How do you grip a protein surface that is mostly greasy, with polar and charged groups along its edges? Nonpolar side chains must fit it closely without crowding it, and any buried polar group needs a partner. That is the problem posed by this site on a DUF2922 domain-containing protein from Lactobacillaceae, and the binder facing it is a nanobody. All structures and binding changes here are computer predictions, not observations.

Target sequence: MKQLQMSFNNNEGKKTNLVLAEVKQDLDAETVKGAMQQLTDSQLFIKDGVSLYAEVLGAKYVERIVTEVFETPATA

Starting nanobody: QVQLQESGGGLVQAGGSLRLSCAASGSDFIILADGWYRQAPGKEREFVAAIASDGITNYADSVKGRFTISRDNAKNTVYLQMNSLKPEDTAVYYCAVIALYYPRSLYWGQGTQVTVSS

The two are predicted to dock like this:
């Protein structure tokens, strides 16, 4: 199951991510962008004078694939 | 549609505590952020506290150290624990939710009255 990574600039030009691990896998751009823009417009998250979600950059589904090279068996 | 139900308001003496709840219900939505706002008579609505889905919180300076926002993801419910209440905390408290939902992402509750007597 892919995570949804929503990317913003903070108001100092640095990237901030908001990541959802449990999310629908088929959200469209209008739905995601609308919610991100609302978060940006709300100014709810200001930490030490920095607005964390000042500008919407984009969103993507991300998954991590781990291929085991080896694992030492646990002995009972 | 997302619907919000606030509860937990009431009358309390100064120095007392109240816990507000905001339960979100509806079909097929995921909450991105929750917030609490308040509005006293004759004043503009003001920000109180917010929590993002990843647990990052923010508080208005007037409530820092006294109020704590938290979230129960299993119940889609956000809580505002209000301690050391003062008469100036008297207001109607509103829950707001930003959800991954189309066409509207911002939802408001109907409000709950908190009255702090001296």
């Amino acid at each position: 199951m892919k995570q949804l990574q929503m990317s913003f600039n903070n108001n100092e030009g640095k990237k901030t991510n908001l990541v959802l691990a449990e999310v629908k896998q088929d959200l469209d751009a209008e739905t995601v962008k609308g919610a991100m823009q609302q978060l940006t417009d709300s100014q709810l998250f200001i930490k030490d004078g920095v607005s964390l979600y000042a500008e919407v950059l984009g969103a993507k589904y991300v998954e991590r694939i781990v291929t085991e090279v080896f694992e030492t068996p646990a002995t009972a | 549609q997302v619907q919000l139900q606030e509860s937990g308001g009431g009358l309390v003496q100064a120095g007392g505590s109240l816990r507000l709840s905001c339960a979100a219900s509806g079909s097929d939505f995921i909450i991105l952020a929750d917030g609490w706002y308040r509005q006293a008579p004759g004043k503009e609505r003001e920000f109180v506290a917010a929590i993002a889905s990843d647990g990052i919180t923010n508080y208005a300076d007037s409530v820092k150290g006294r109020f704590t926002i938290s979230r129960d993801n299993a119940k889609n419910t956000v809580y505002l624990q209000m301690n050391s209440l003062k008469p100036e905390d008297t207001a109607v408290y509103y829950c707001a939710v930003i959800a991954l939902y189309y066409p509207r992402s911002l939802y408001w509750g109907q409000g709950t009255q908190v009255t702090v007597s001296s």

Numbering runs sequentially along each chain, without an antibody scheme. Substitutions are always in the binder, and each step starts from the best design so far.

At the outset, the binder's CDR1 loop lies against target M6, L18, V23 and K24 and reaches the helix residues A35 and L39. CDR2 and the framework cover the target loop around L44 and F45, while CDR3 follows the helix from target T31 to L39.

## Step 1: Positions 28, 32 and 101

Do D28S, L32Y and Y101R damage the interface? Yes, predicted binding suffers badly, and no reliable pose emerges. Binder D28 had formed a salt bridge with target K24, L32 had nestled among target M6, L18, A35 and L39, and Y101 had only grazed target T31. Losing the charge pair or crowding the nonpolar pocket could each be responsible.

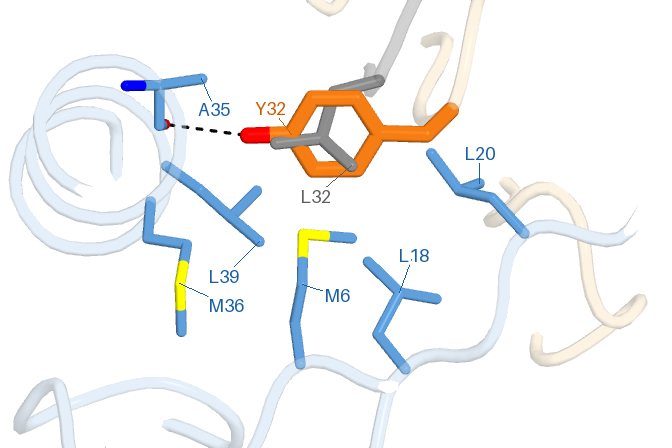
L32Y beside target M6, L18, A35 and L39, with the old side chain gray, the new one orange and target residues blue. Only one of the repeated predictions is pictured each time, with dashes for its possible hydrogen bonds; the text goes by what most predictions agree on, which may be fewer bonds.

## Step 2: Position 32

Does L32R help or hurt? It is predicted to hurt severely, again leaving no trustworthy pose. Because this substitution comes alone, it shows that CDR1 position 32 matters. Arginine probably fails because it brings a long, charged side chain into a greasy pocket with nothing to balance the charge.

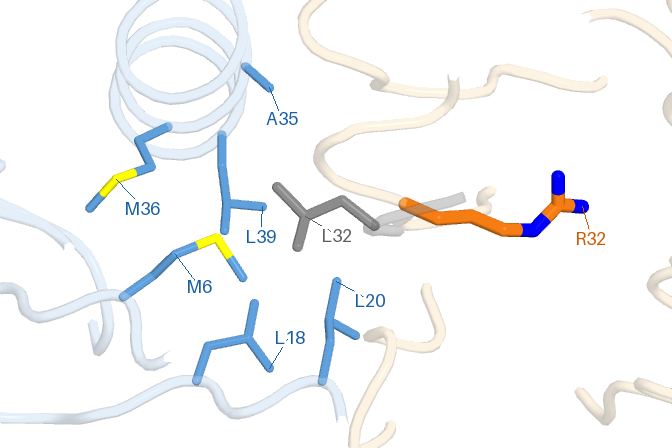
L32R laid onto the earlier design's pose, near target M6, L18, L20 and L39.

## Step 3: Positions 50, 51 and 102

Do A50Y, I51F and Y102H make the binder stickier? No, it is predicted to be less sticky. In CDR2, Y50 touches target L44 and F45 just as alanine did, while F51 loses a faint contact with F45. H102 keeps tyrosine's partners, target E30 and T31. Binder A52 and N58, however, slip off target F45, and N58 loses its hydrogen bond to the target L44 backbone. The new rings may be propping CDR2 away from that loop.

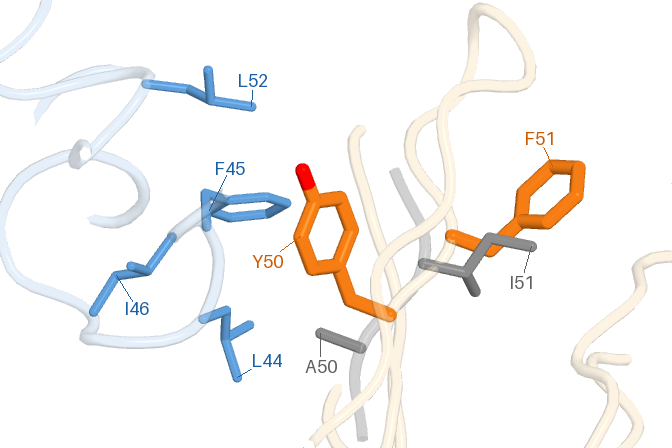
A50Y and I51F near target L44, F45, I46 and L52.

## Step 4: Positions 28, 100 and 105

Would D28G, L100T and S105T strengthen the grip? No, the modelled grip weakens. Glycine gives up the salt bridge to target K24. In CDR3, L100 had rested on target L27, which the smaller, more polar threonine only brushes. T105 adds target G34 to its contact with A35, apparently too little to compensate.

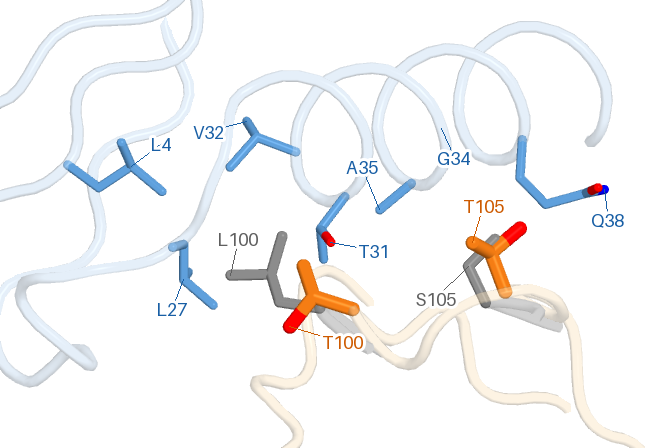
L100T and S105T beside target L27, T31, G34 and A35.

## Step 5: Positions 32, 52 and 99

Are L32Y, A52M and A99I a gain, a loss or a wash? They are a large predicted loss, with no dependable pose. All enlarge a side chain facing the target: binder L32 sat in its pocket, A52 against target F45, and A99 just within reach of target A35. Crowding is plausible, though we cannot say where.

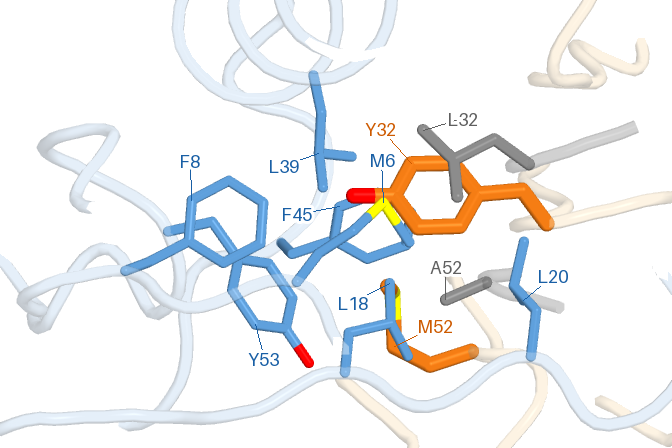
L32Y and A52M near target M6, L18, L39 and F45.

## Step 6: Positions 56 and 100

Do I56T and L100I harm the interface? No, they likely benefit binding, and both are carried forward. Where leucine met only target L27, I100 also lies against T31, V32 and A35. Isoleucine branches closer to the backbone, which may suit this nonpolar patch beside the helix. Binder I30 also reaches target L27, and S105 gains a hydrogen bond to the target A35 backbone. In CDR2, T56 loosens the contact with target L52, so position 100 is the likelier source of the gain, though it is not tested alone.

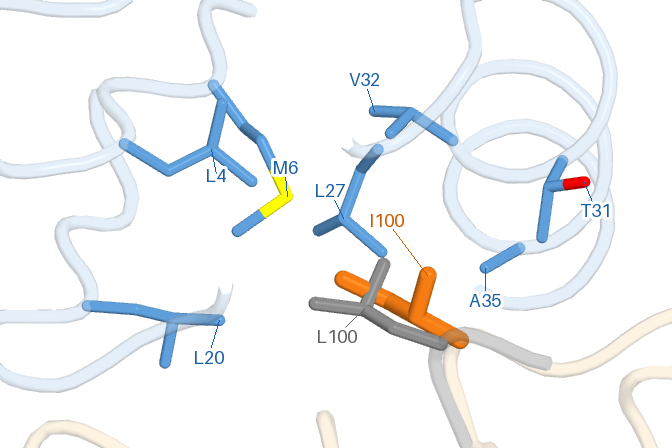
L100I beside target L27, T31, V32 and A35.

## Step 7: Position 101

Is Y101T a help or a hindrance? It helps predicted binding and is kept. Tyrosine and threonine both merely skim target T31, so the contacts do not explain the improvement.

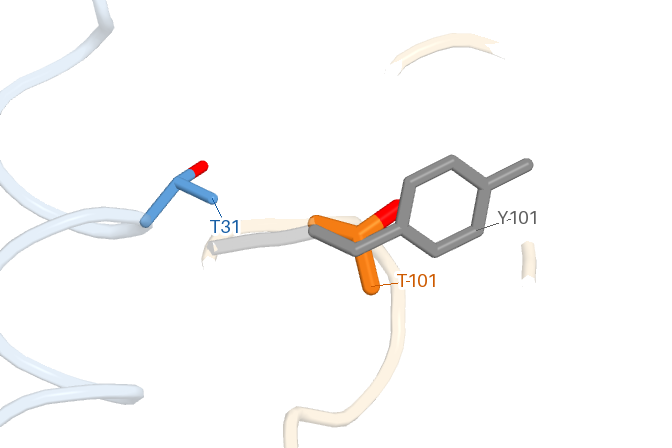
Y101T next to target T31.

## Step 8: Positions 32, 58 and 98

Is the binder stickier with L32M, N58V and I98H? No, it is predicted to be far less sticky. M32 holds target M6 and A35 but drops L18. V58 touches target F45 and K47, but its side chain cannot replace asparagine's hydrogen bond to the target L44 backbone. H98 keeps target L39 and loses Q38. Each CDR thus surrenders something, and new contacts elsewhere, including a hydrogen bond from binder Y102 to target E30, seem unable to make up for it.

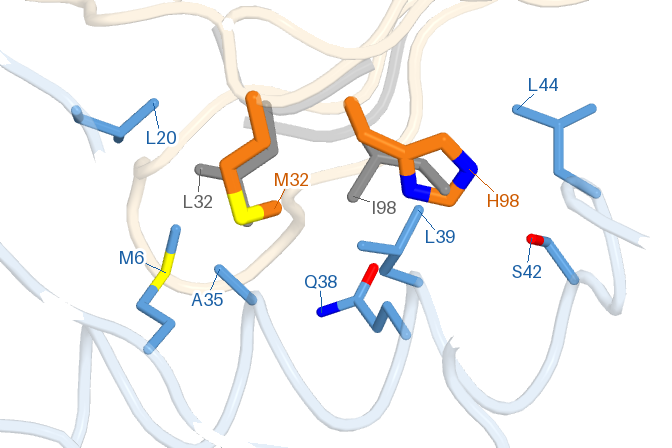
L32M and I98H near target M6, A35, Q38 and L39.

## Step 9: Positions 53, 102 and 105

Would S53A, Y102P and S105P tighten the hold? Yes, they strengthen predicted binding, and all three stay. A53 still grazes target L18 and L20, and P102 still grazes target T31. P105 gives up serine's hydrogen bond but adds target G34 to its contacts with A35 and Q38. Proline's compact ring may suit this flat stretch of helix, and the prolines may stiffen CDR3, but the credit is shared.

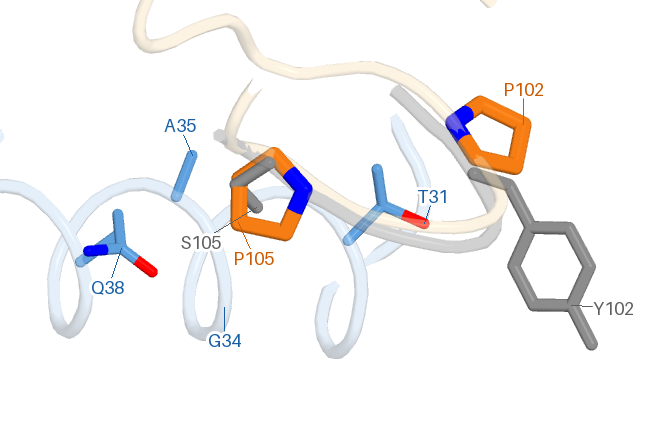
S105P and Y102P along target T31, G34, A35 and Q38.

## Step 10: Positions 33, 56 and 100

What do A33V, T56I and I100L add up to: gain, loss or wash? The prediction is a heavy loss. V33 adds target L39 to alanine's contact with F45, and I56 makes only glancing contacts. L100 retreats to target L27 alone, leaving T31, V32 and A35. This mirrors step 6 and supports a preference for isoleucine, although valine may also be too bulky at binder position 33.

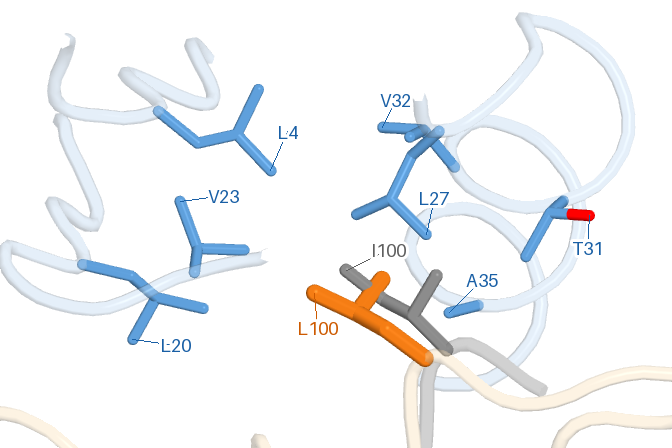
I100L near target L27, T31, V32 and A35.

## Step 11: Positions 32, 102 and 106

Does the interface suffer from L32Y, P102K and L106F? Yes, binding likely suffers greatly. Y32 reaches beyond leucine's contacts with target M6 and A35 to L18, L20 and L39, and hydrogen-bonds to the backbone of A35 and M36. K102 forms a salt bridge with the target's D28, and F106 stays on target Q38, while binder D54 leaves target L18. These mostly richer contacts do not explain the result; tyrosine may fit only at the cost of strain.

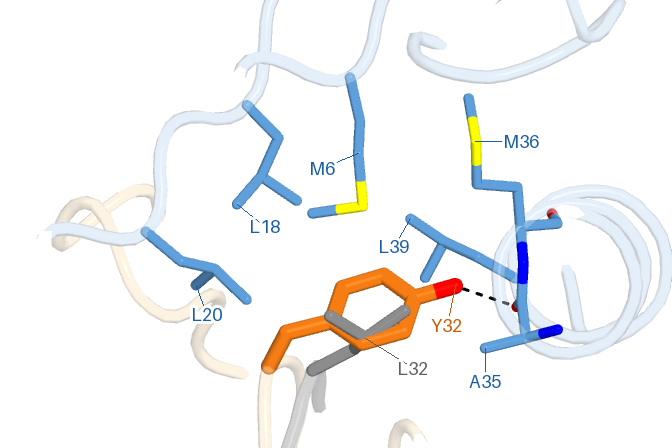
L32Y among target M6, L18, L20, A35, M36 and L39.

## Step 12: Positions 33, 51 and 106

Do A33T, I51V and L106M help or hurt? They hurt predicted binding. The partners are unchanged: T33 rests on target F45, V51 brushes it, and M106 lies on target Q38. The contacts offer no clear cause, though threonine may be too large or polar for the space beside the aromatic ring.

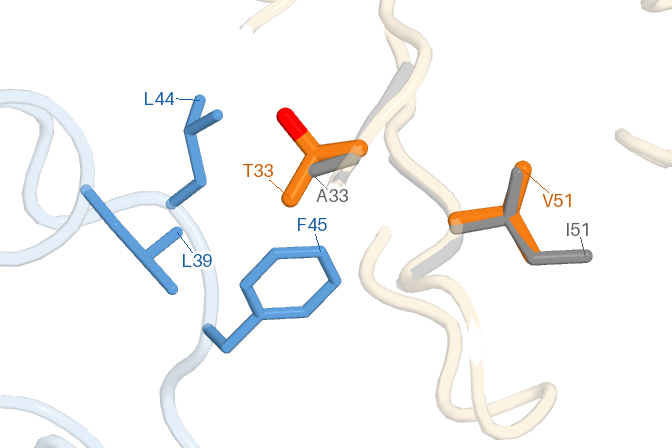
A33T and I51V near target L39, L44 and F45.

## Step 13: Positions 58, 98 and 106

Will N58G, I98Q and L106I give a stickier binder? No, it is predicted to be much less sticky, and no convincing pose is found. Glycine removes the side chain that bonded to the target L44 backbone, glutamine puts a polar group where I98 covered target Q38 and L39, and I106 reshapes another contact with Q38. As in step 8, positions 58 and 98 change together, so their effects cannot be separated.

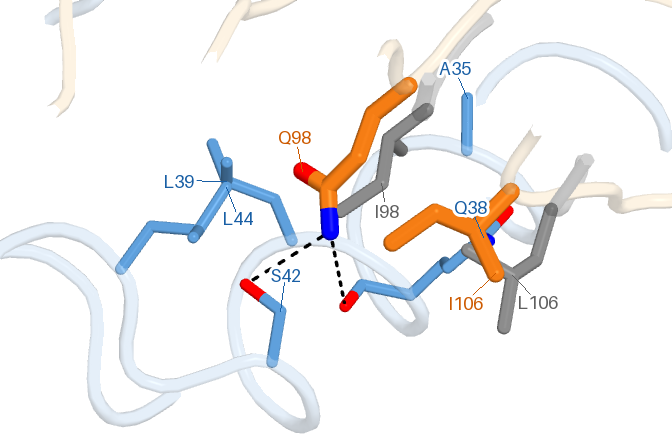
I98Q and L106I beside target Q38, L39, S42 and L44.

## Step 14: Positions 30, 57 and 102

Would I30W, T57W and P102Q firm up the grip? Yes, computed binding strengthens, and all three are adopted. In CDR1, W30 keeps target V23 and L27 and extends to K24. Binder T57 had no lasting contact, whereas W57 lies against target K47 and hydrogen-bonds to it through its own backbone. Q102 turns a passing touch of target T31 into a hydrogen bond. Tryptophan's broad face can cover a lysine's hydrocarbon stem, and these edge positions probably have room for it, though no one substitution can claim the gain.

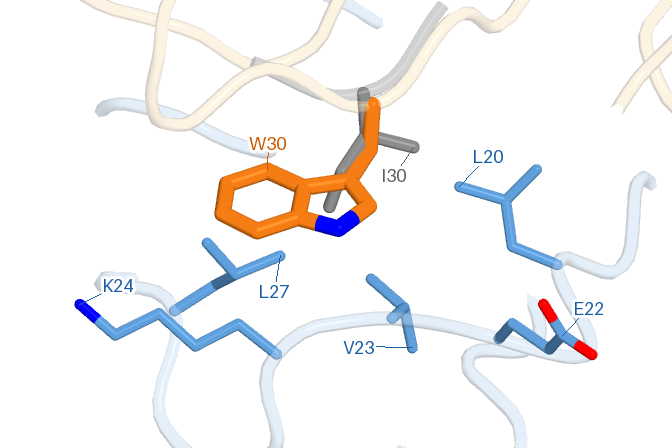
I30W beside target V23, K24 and L27.

## Step 15: Positions 32, 58 and 100

Should we count L32V, N58L and I100W as a gain, a loss or a wash? They are a steep predicted loss, without a credible pose. Valine may underfill the pocket where binder L32 met target M6, L18, L20 and A35. Leucine cannot reproduce N58's hydrogen bonds, now made to the backbone of target L44 and I46. Tryptophan may overfill I100's place between target L27 and the helix.

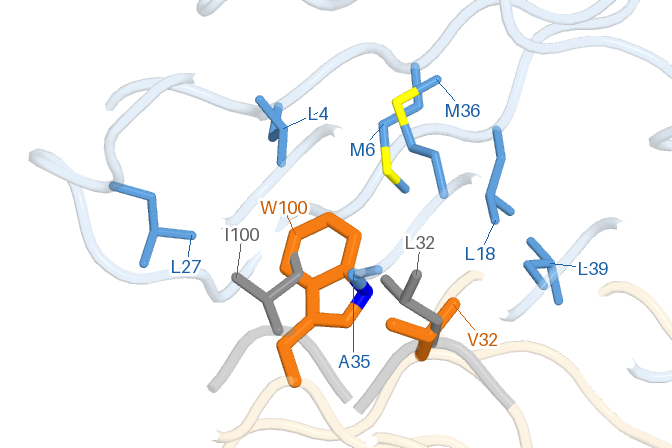
I100W and L32V near target M6, L18, L27 and A35.

## Step 16: Positions 32, 100 and 102

Do L32M, I100S and Q102L damage the interface? Yes, binding is expected to suffer sharply. M32 keeps leucine's partners, but S100 abandons target L27, T31, V32 and A35, and L102 loses the hydrogen bond to target T31. Both S100 and L102 instead bond through their backbones to target Q38, suggesting that CDR3 shifts once its nonpolar anchor is gone. Binder W30 also lets go of target L27.

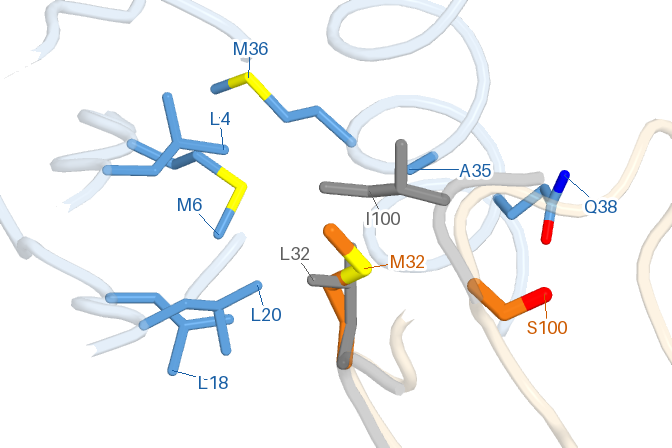
L32M and I100S near target M6, L18, A35 and Q38.

## Step 17: Positions 33 and 100

Are A33Y and I100L helpful or harmful? They are predicted to be harmful. Y33 spreads from target F45 onto L39 and L44, but binder A50, W57 and N58 each lose a contact with the target loop, as though the ring displaces them. L100 retains target L27 and V32 but loses T31 and A35, again covering less than isoleucine.

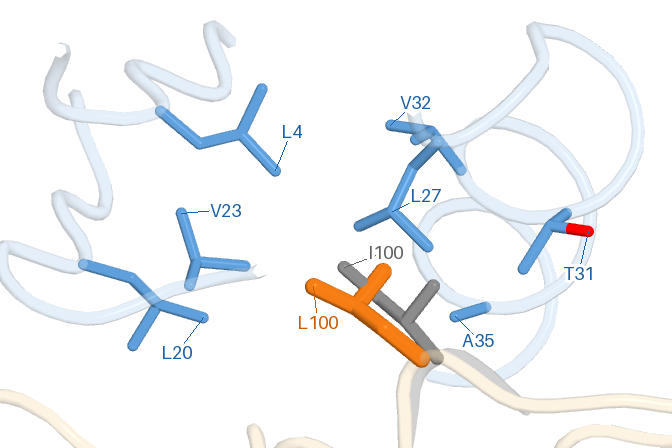
I100L beside target L27, T31, V32 and A35.

## Step 18: Positions 101 and 106

Do T101E and L106F make the binder stickier? No, it is far less sticky in the prediction. E101 skims target T31 as threonine did, F106 loses leucine's contact with target Q38, and binder I100 pulls away from target T31 and V32. Glutamate may be repelled by the target's nearby acidic residues, or phenylalanine may unsettle CDR3.

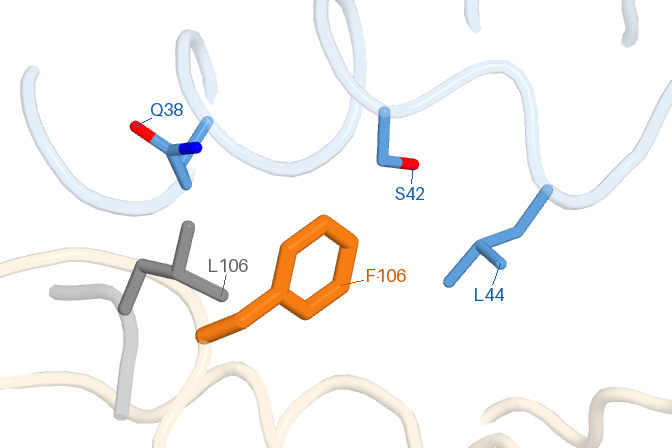
L106F near target Q38, S42 and L44.

## What this target wants

The best design overall comes from step 14, with a confidently modelled interface and far better predicted binding than the start. It carries I30W, S53A, I56T, T57W, L100I, Y101T, Y102Q and S105P.

Final nanobody: QVQLQESGGGLVQAGGSLRLSCAASGSDFWILADGWYRQAPGKEREFVAAIAADGTWNYADSVKGRFTISRDNAKNTVYLQMNSLKPEDTAVYYCAVIAITQPRPLYWGQGTQVTVSS

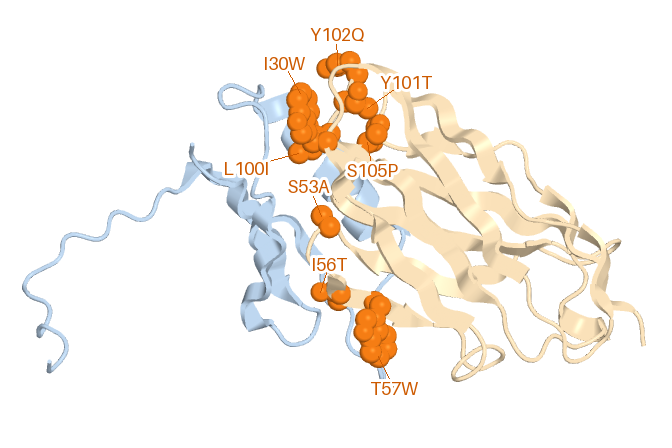
The final complex, with the target pale blue, the binder pale orange and side chains that differ from the start as orange spheres.

The predictions favor a closely fitted nonpolar core: binder L32 against target M6, L18, L20 and A35, I100 between target L27 and the helix, and I98 and L106 around target Q38. At the target's L44 and F45 loop, they favor small alanines at binder positions 33, 50 and 52, flanked by framework Y37 and F47, with N58 bonding to the target backbone.

Around the edges, the favored design places tryptophans at binder positions 30 and 57 against target lysines, a glutamine at 102 bonding to target T31, and a proline at 105 on the helix. Threonine is preferred to tyrosine at 101. Most of these preferences rest on grouped substitutions and remain tentative.

The predictions argue most directly against arginine at binder position 32. They also discourage other replacements there, swapping out I100, adding bulk beside target F45, and removing N58's hydrogen-bonding side chain.